Antibody Fv design against an Escherichia coli DUF4754 family protein

Target sequence: MNNHYKQLVNLLLERHSFSLAKTNGENKTAADNSLILGLSGLQRAAFCADDSEALTEINELISQMDIDGYIQPYNLAVV

Starting Fv, numbered sequentially along each chain: VH: EVQLLESGGGVVQPGGSLRLSCAASGFTLSRYLMNWVRQAPGRGLEWVSAIKANTDSTYYADSVKGRFTISRDNSKNTLYLQMNSLRAEDTAVYYCAKGAGSRSRKRSGSDYAYWGQGTLVTVSS VL: DIVMTQSPLSLPVTPGEPASISCRSSQSSKNPSRIKRLDWYLQKPGQSPQLLIYLVSNRASGVPDRFSGSGSGTDFTLKISRVEAEDVGVYYCMQSFQFPFTFGQGTRLEIK

Co-folded model of the target and the binder:
Amino acid sequence: MNNHYKQLVNLLLERHSFSLAKTNGENKTAADNSLILGLSGLQRAAFCADDSEALTEINELISQMDIDGYIQPYNLAVV
Amino acid sequence: EVQLLESGGGVVQPGGSLRLSCAASGFTLSRYLMNWVRQAPGRGLEWVSAIKANTDSTYYADSVKGRFTISRDNSKNTLYLQMNSLRAEDTAVYYCAKGAGSRSRKRSGSDYAYWGQGTLVTVSS
Amino acid sequence: DIVMTQSPLSLPVTPGEPASISCRSSQSSKNPSRIKRLDWYLQKPGQSPQLLIYLVSNRASGVPDRFSGSGSGTDFTLKISRVEAEDVGVYYCMQSFQFPFTFGQGTRLEIK
């Protein structure tokens, strides 16, 4: 999956982390669902671009959030 | 290095209670799905319970619902299983198991599923 | 609950020969993001289970190339291209499509 998708995933994770901190975790279910919704948007973008590698990887991120409850941010290389 | 150390097993009478502990090191326990899995002597594996990462959402096998409670203490990086109303069929080695990390490709050491060595629970009169 | 059925339950193999273990789920996930959440574990004699294959076909770190996983829908297969003595143990598939997670019955692989 290219670094642009990874950057967008990391931004969604930052938004999710901020949302949890703002409510002191009281709306975890809603924040998690919003993260899954954002990832689904990226999934649709990958589908439209015929990027099967990104589509597969984003699918797996969605299932990890949905079942496991956490996605580890990408460690993007320092430029 | 990932380590999972179960403790709290022992011999108990039917109807009794035990609390199992699983001390985790080498990773942040709250970042992963954490599971209890048991194996009765000479039998296969049975998933018992899980607690999701970064939440208090808990899940149980039907055979233990209402009797067992999974929890964690993030400050001690420790997973627990409170077992009440124990029955003979609960006799097993209980394993603490860490869920895998997030990505389908190229996983690092802390991202793979790991199991502890287990602690034996014997329910016998 | 999803029932996972393994076949065969006992698998005697001559060293150097291939082995194949089947795992079938009683249902698949309706959620496309979950349909590949099928893992394989090996429990060697006297040891805790170890992850071999995750998400159908991905080898865990340190797992030799002779192990491969495949499958889709409800039918999944673990293959060992050339069985070695160190492969002895009980192999389990596990689904994590949905809670409760469930294991197959186990396949005992033995050297003839």

All structures and binding effects here are computed, and none has been tested experimentally.

Step 1. VL R34E and R37K alter CDR-L1. Arg34 forms a salt bridge with target Asp66, Arg37 pairs with Asp68 and hydrogen-bonds to Ser63, and both touch Ile67. The result is a large predicted loss. No reliable binding mode emerges. Glu34 may repel Asp66, though the lysine could also contribute.

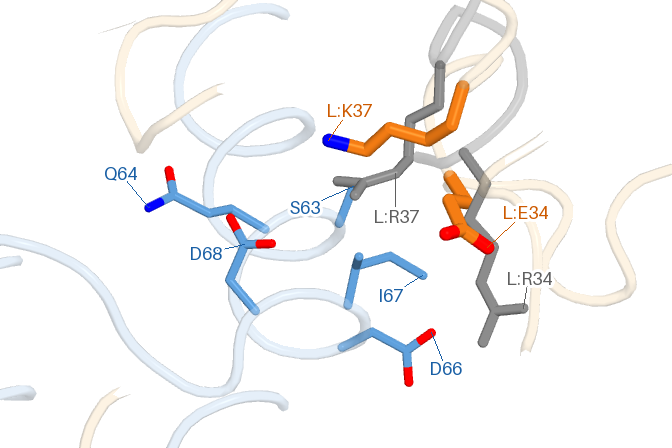
VL R34E and R37K near target Ser63, Asp66, Ile67 and Asp68, with old side chains gray, new ones orange and target residues blue. Each close-up shows one of several predicted models, with close polar atoms joined by dashes; the text goes by what most predictions agree on, which may be fewer bonds.

Step 2. VL R37N replaces the partner of target Asp68, while VL L55F enlarges a CDR-L2 leucine resting against target Glu60. The calculation strongly disfavors the pair. Docking becomes uncertain. Asparagine lacks arginine's charge and reach, and phenylalanine may crowd the site.

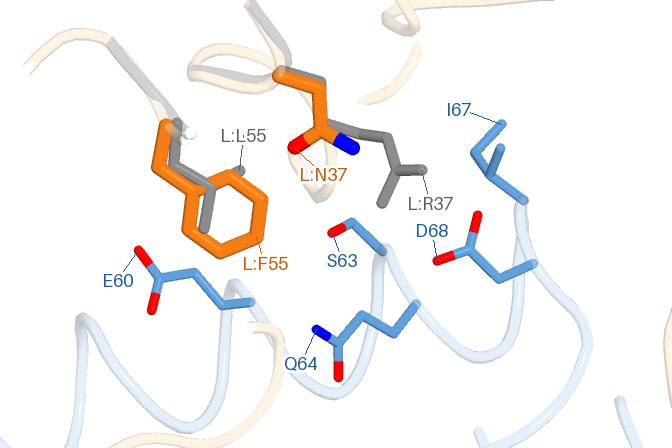
VL R37N and L55F overlaid on the earlier pose, near target Glu60, Ser63 and Asp68.

Step 3. VL R34K changes only the arginine contacting target Asp66 and Ile67. The swap is predicted to be neutral, and the starting design remains the current lead. Lys34 keeps both contacts and adds Ser63, suggesting that either long, positive side chain serves here.

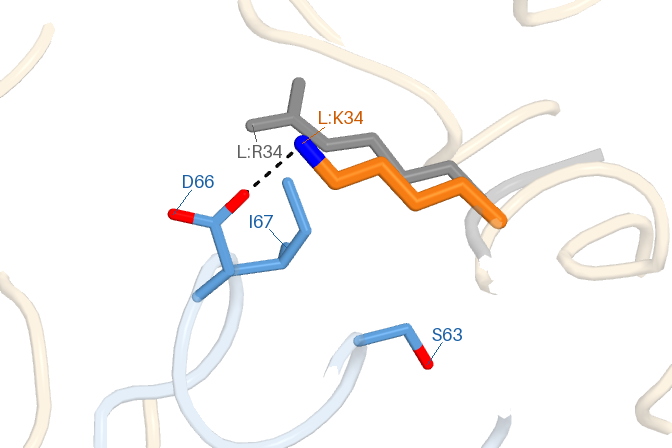
VL R34K beside target Ser63, Asp66 and Ile67.

Step 4. VH R31K replaces a CDR-H1 arginine lying against target Tyr70, and VL F101Y a CDR-L3 phenylalanine touching target Ile67. Together they are predicted to be very harmful. The complex is poorly defined. Lysine may cover the aromatic ring less well, or the added hydroxyl may suit Ile67 badly.

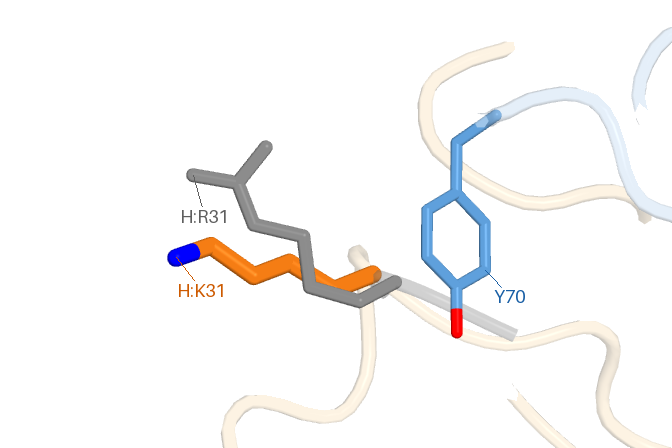
VH R31K beside target Tyr70.

Step 5. VH T55Y changes a CDR-H2 contact with target Lys28, and VH R105Y removes a CDR-H3 salt bridge to target Glu53. The swaps are predicted to be harmless but bring no gain, so neither is kept. Tyr55 touches Lys28 and Leu20, while Tyr105 finds no lasting partner. The bridge may be dispensable, or the extra packing may offset its loss.

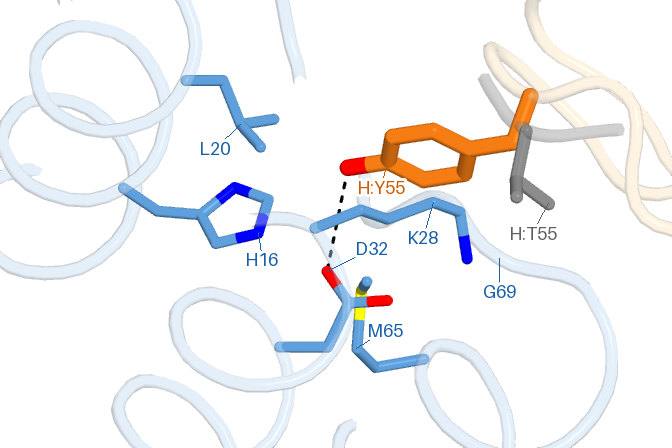
VH T55Y among target residues including Leu20 and Lys28.

Step 6. VH R31L alters the contact with target Tyr70, and VH R107Q a CDR-H3 residue with no steady partner. This is a predicted loss. The Fv cannot be placed reliably. Leucine may fit Tyr70 poorly, and both swaps remove positive charge near an acidic surface.

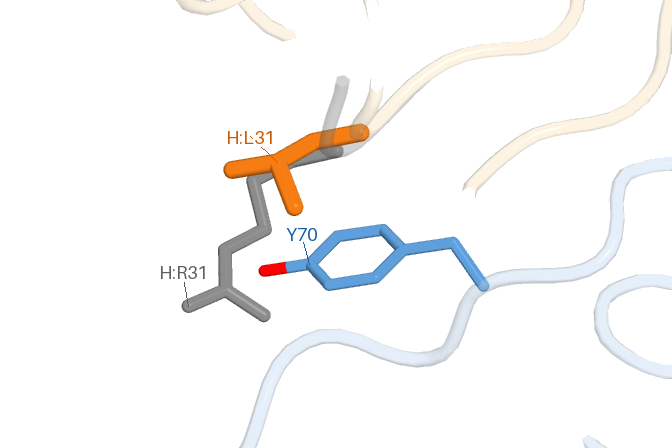
VH R31L beside target Tyr70.

Step 7. VH L33Y, N54G and S104G span all three VH CDRs. Leu33 touches target Asp68, Asn54 grazes Lys28, Gly69 and Tyr70, and Ser104 hydrogen-bonds to Glu60. The set is predicted to be highly deleterious. With no dependable structure, crowding by tyrosine, looser loops and the missing serine hydroxyl all remain possible causes.

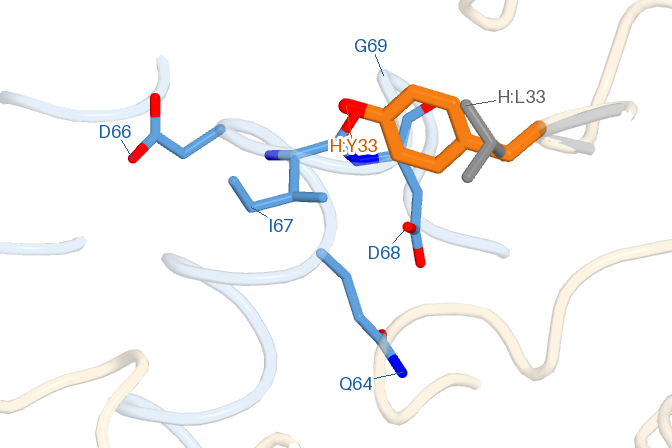
VH L33Y overlaid on the earlier pose, near target Ile67, Asp68 and Gly69.

Step 8. VH T58A changes a CDR-H2 residue without steady contacts, and VH G101P a CDR-H3 glycine whose backbone hydrogen-bonds to target Gln64. A large predicted loss follows. No clear pose forms. Proline restricts the backbone and lacks an amide hydrogen, making it the likelier cause, though it is not tested alone.

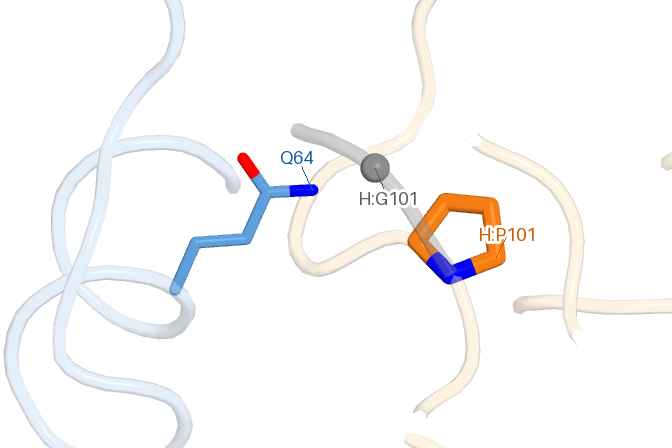
VH G101P overlaid on the earlier pose, beside target Gln64.

Step 9. VL R37D reverses the charge of the residue contacting target Ser63, Ile67 and Asp68. The swap is strongly disfavored by the calculation. The binding mode becomes uncertain, probably because a short, acidic side chain cannot make the salt bridge and may repel Asp68.

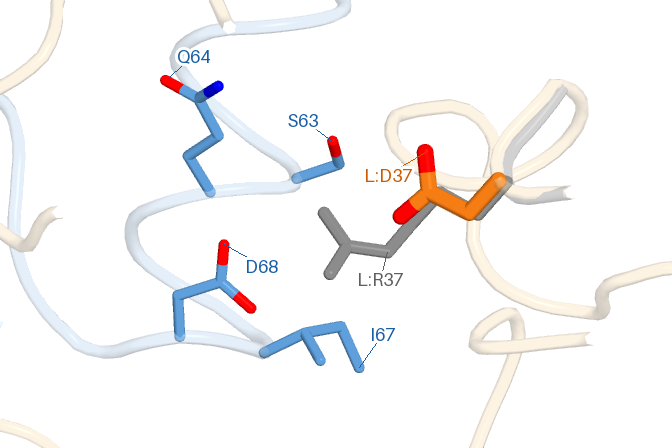
VL R37D overlaid on the earlier pose, near target Ser63, Ile67 and Asp68.

Step 10. VH T55S trims the threonine touching target Lys28, while VH G99S and K106P change CDR-H3 residues without steady contacts. The combination is predicted to be beneficial and becomes the current lead. Ser55 still touches Lys28, and Ser99 and Pro106 gain no partners. However, VH Ser102 now hydrogen-bonds to target Asp68, and VH Arg103 pairs with Glu57 and touches Gln64, while VL Arg37 loses its bond to the Ser63 backbone. A better-organized CDR-H3 is plausible, but no single swap can be credited.

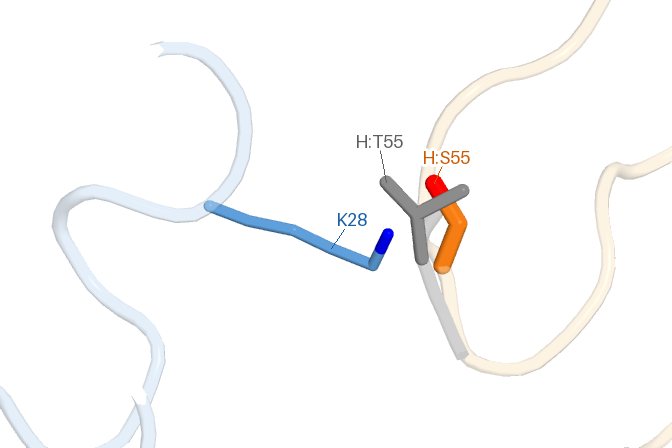
VH T55S beside target Lys28.

Step 11. VH R31Q changes the residue against target Tyr70, and VL P32Q a CDR-L1 proline grazing target Asn59. The calculation disfavors them. Both glutamines keep those contacts and VH Ser102 gains one with Ser63, but VH Ala53 leaves Gly69, and VH Arg103 loses its bonds to Glu57 and Tyr74. The Fv may have shifted slightly.

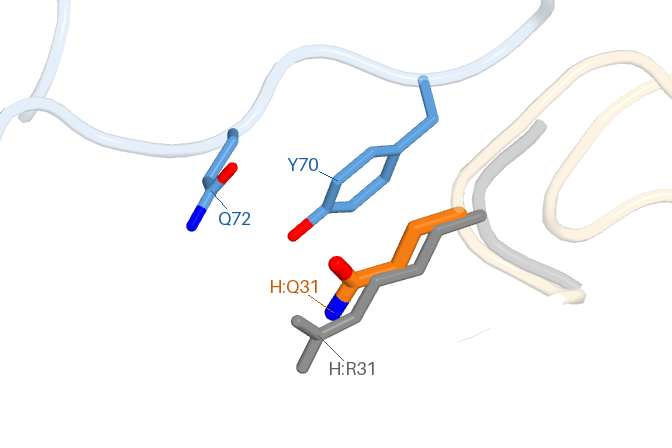
VH R31Q near target Tyr70 and Gln72.

Step 12. VH K52L replaces a CDR-H2 lysine that hydrogen-bonds to the target Asp66 backbone and touches Ile67. VH R107G removes an arginine that now bonds to the backbone of target Gln72 and Pro73. The predicted loss is large. No trustworthy pose remains, plausibly because neither new side chain can donate to backbone carbonyls.

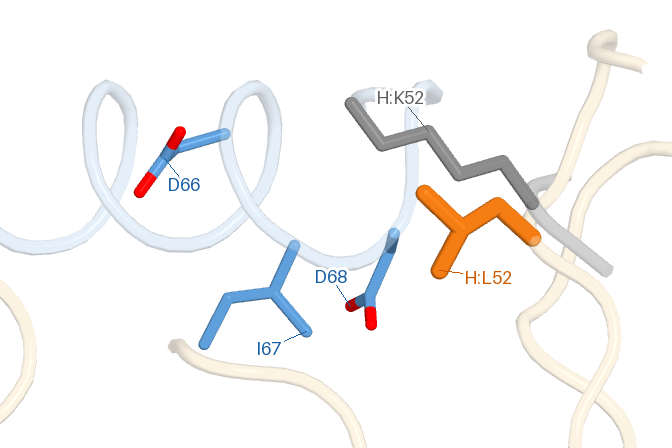
VH K52L near target Asp66, Ile67 and Asp68.

Step 13. VL S33G removes a CDR-L1 serine that touches target Ile62 and Ser63 and bonds to the latter through its backbone. VL F97I changes a CDR-L3 residue grazing target Ile67. The pair is predicted to be helpful, and both join the current lead. Gly33 only brushes Asn59 and Ser63, and Ile97 stays marginal. VH Ser102 trades its Asp68 bond for packing with Ser63 and a backbone bond to Gln64, VH Arg103 leaves Gln64, and VL Arg37 loses its Ser63 bond. These contacts do not explain the gain.

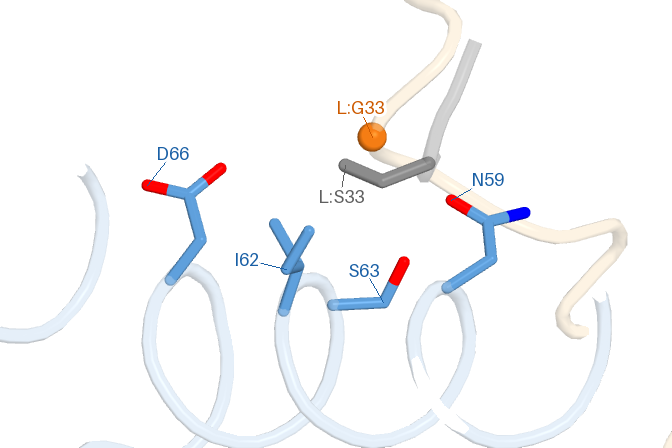
VL S33G near target Asn59, Ile62, Ser63 and Asp66.

Step 14. VH L33F enlarges the leucine against target Asp68, and VH S102L the serine nestled among target Glu60, Ser63 and Gln64. This is predicted to be severely deleterious. The model finds no settled arrangement. Either site may lack room, and an aromatic at VH 33 also features in the predicted loss of step 7.

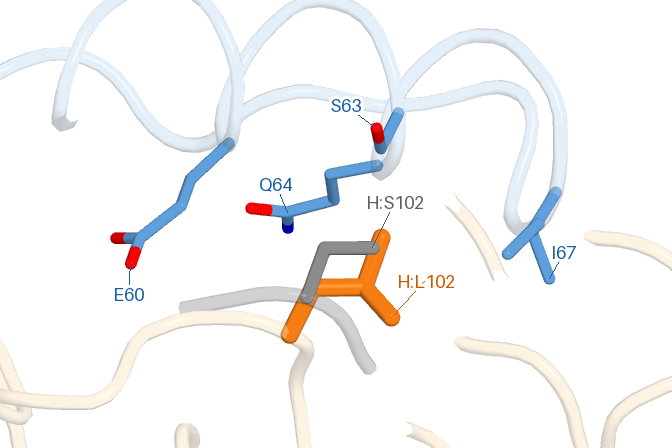
VH S102L among target Glu60, Ser63, Gln64 and Ile67.

Step 15. VL I35P replaces a CDR-L1 isoleucine that touches target Asn59 and Glu60 and forms a backbone hydrogen bond to Ser63. The swap is a predicted gain and enters the current lead. Pro35 gives up that bond but lies against Asn59, Glu60 and Ser63. VH Ser102 now hydrogen-bonds to Ser63, and VL Arg34 packs against Asp66. Proline may hold the loop in a shape that fits the helix.

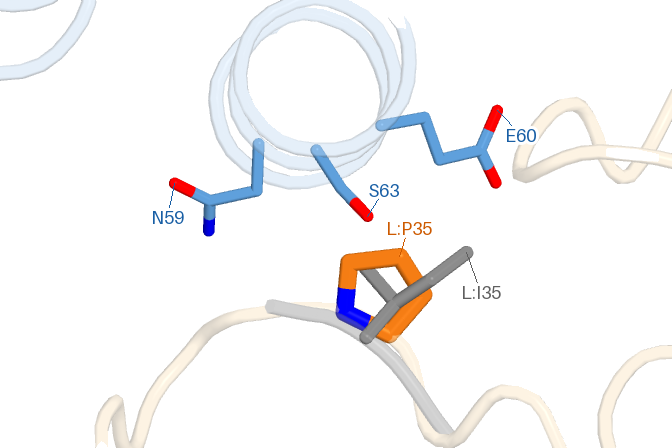
VL I35P beside target Asn59, Glu60 and Ser63.

Step 16. VL R37T shortens the arginine that still touches target Ile67 and pairs with Asp68. It is predicted to be very harmful. The pose is again unresolved. As with aspartate, the likely problem is the loss of a long, positive side chain reaching Asp68.

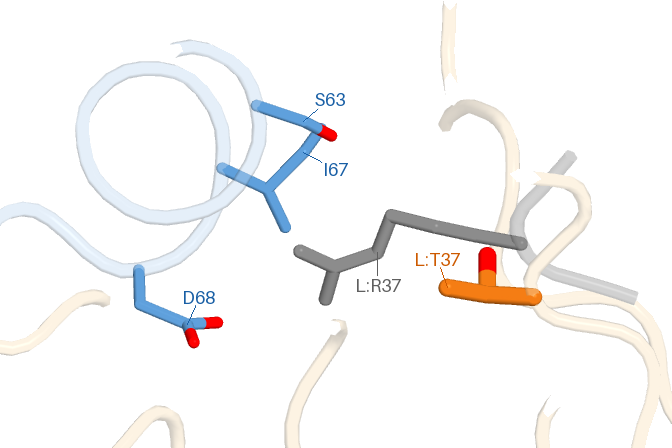
VL R37T near target Ser63, Ile67 and Asp68.

The best design comes from step 15 and carries VH T55S, G99S and K106P with VL S33G, I35P and F97I. It has a confidently modeled interface and is predicted to bind far better than the start.

Final sequence: VH: EVQLLESGGGVVQPGGSLRLSCAASGFTLSRYLMNWVRQAPGRGLEWVSAIKANSDSTYYADSVKGRFTISRDNSKNTLYLQMNSLRAEDTAVYYCAKSAGSRSRPRSGSDYAYWGQGTLVTVSS VL: DIVMTQSPLSLPVTPGEPASISCRSSQSSKNPGRPKRLDWYLQKPGQSPQLLIYLVSNRASGVPDRFSGSGSGTDFTLKISRVEAEDVGVYYCMQSIQFPFTFGQGTRLEIK

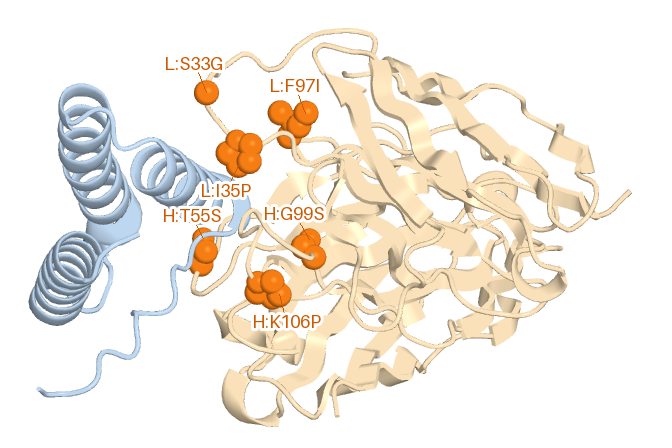
The final complex, with the target pale blue, the Fv pale orange and changed side chains as orange spheres.

The predictions favor positive side chains facing the target's acidic helix from Glu57 to Asp68. The clearest preference is arginine at VL 37, for Asp68. VL 34 accepts arginine or lysine for Asp66, and VH Arg103 pairs with Glu57 and Glu60. VH Lys52, Ala53 and Arg107 bond to target backbone, VH Arg31 covers Tyr70, and the small, polar VH Ser102 and Ser104 fit close to the helix, although the evidence for these comes only from contacts or combined swaps. Proline is favored at VL 35, and loop changes that add little direct contact can accompany predicted gains. The calculations argue against short or acidic residues at VL 37 and, less conclusively, against acid at VL 34, replacing VH Arg31, aromatics at VH 33, proline at VH 101 and bulk at VH 102.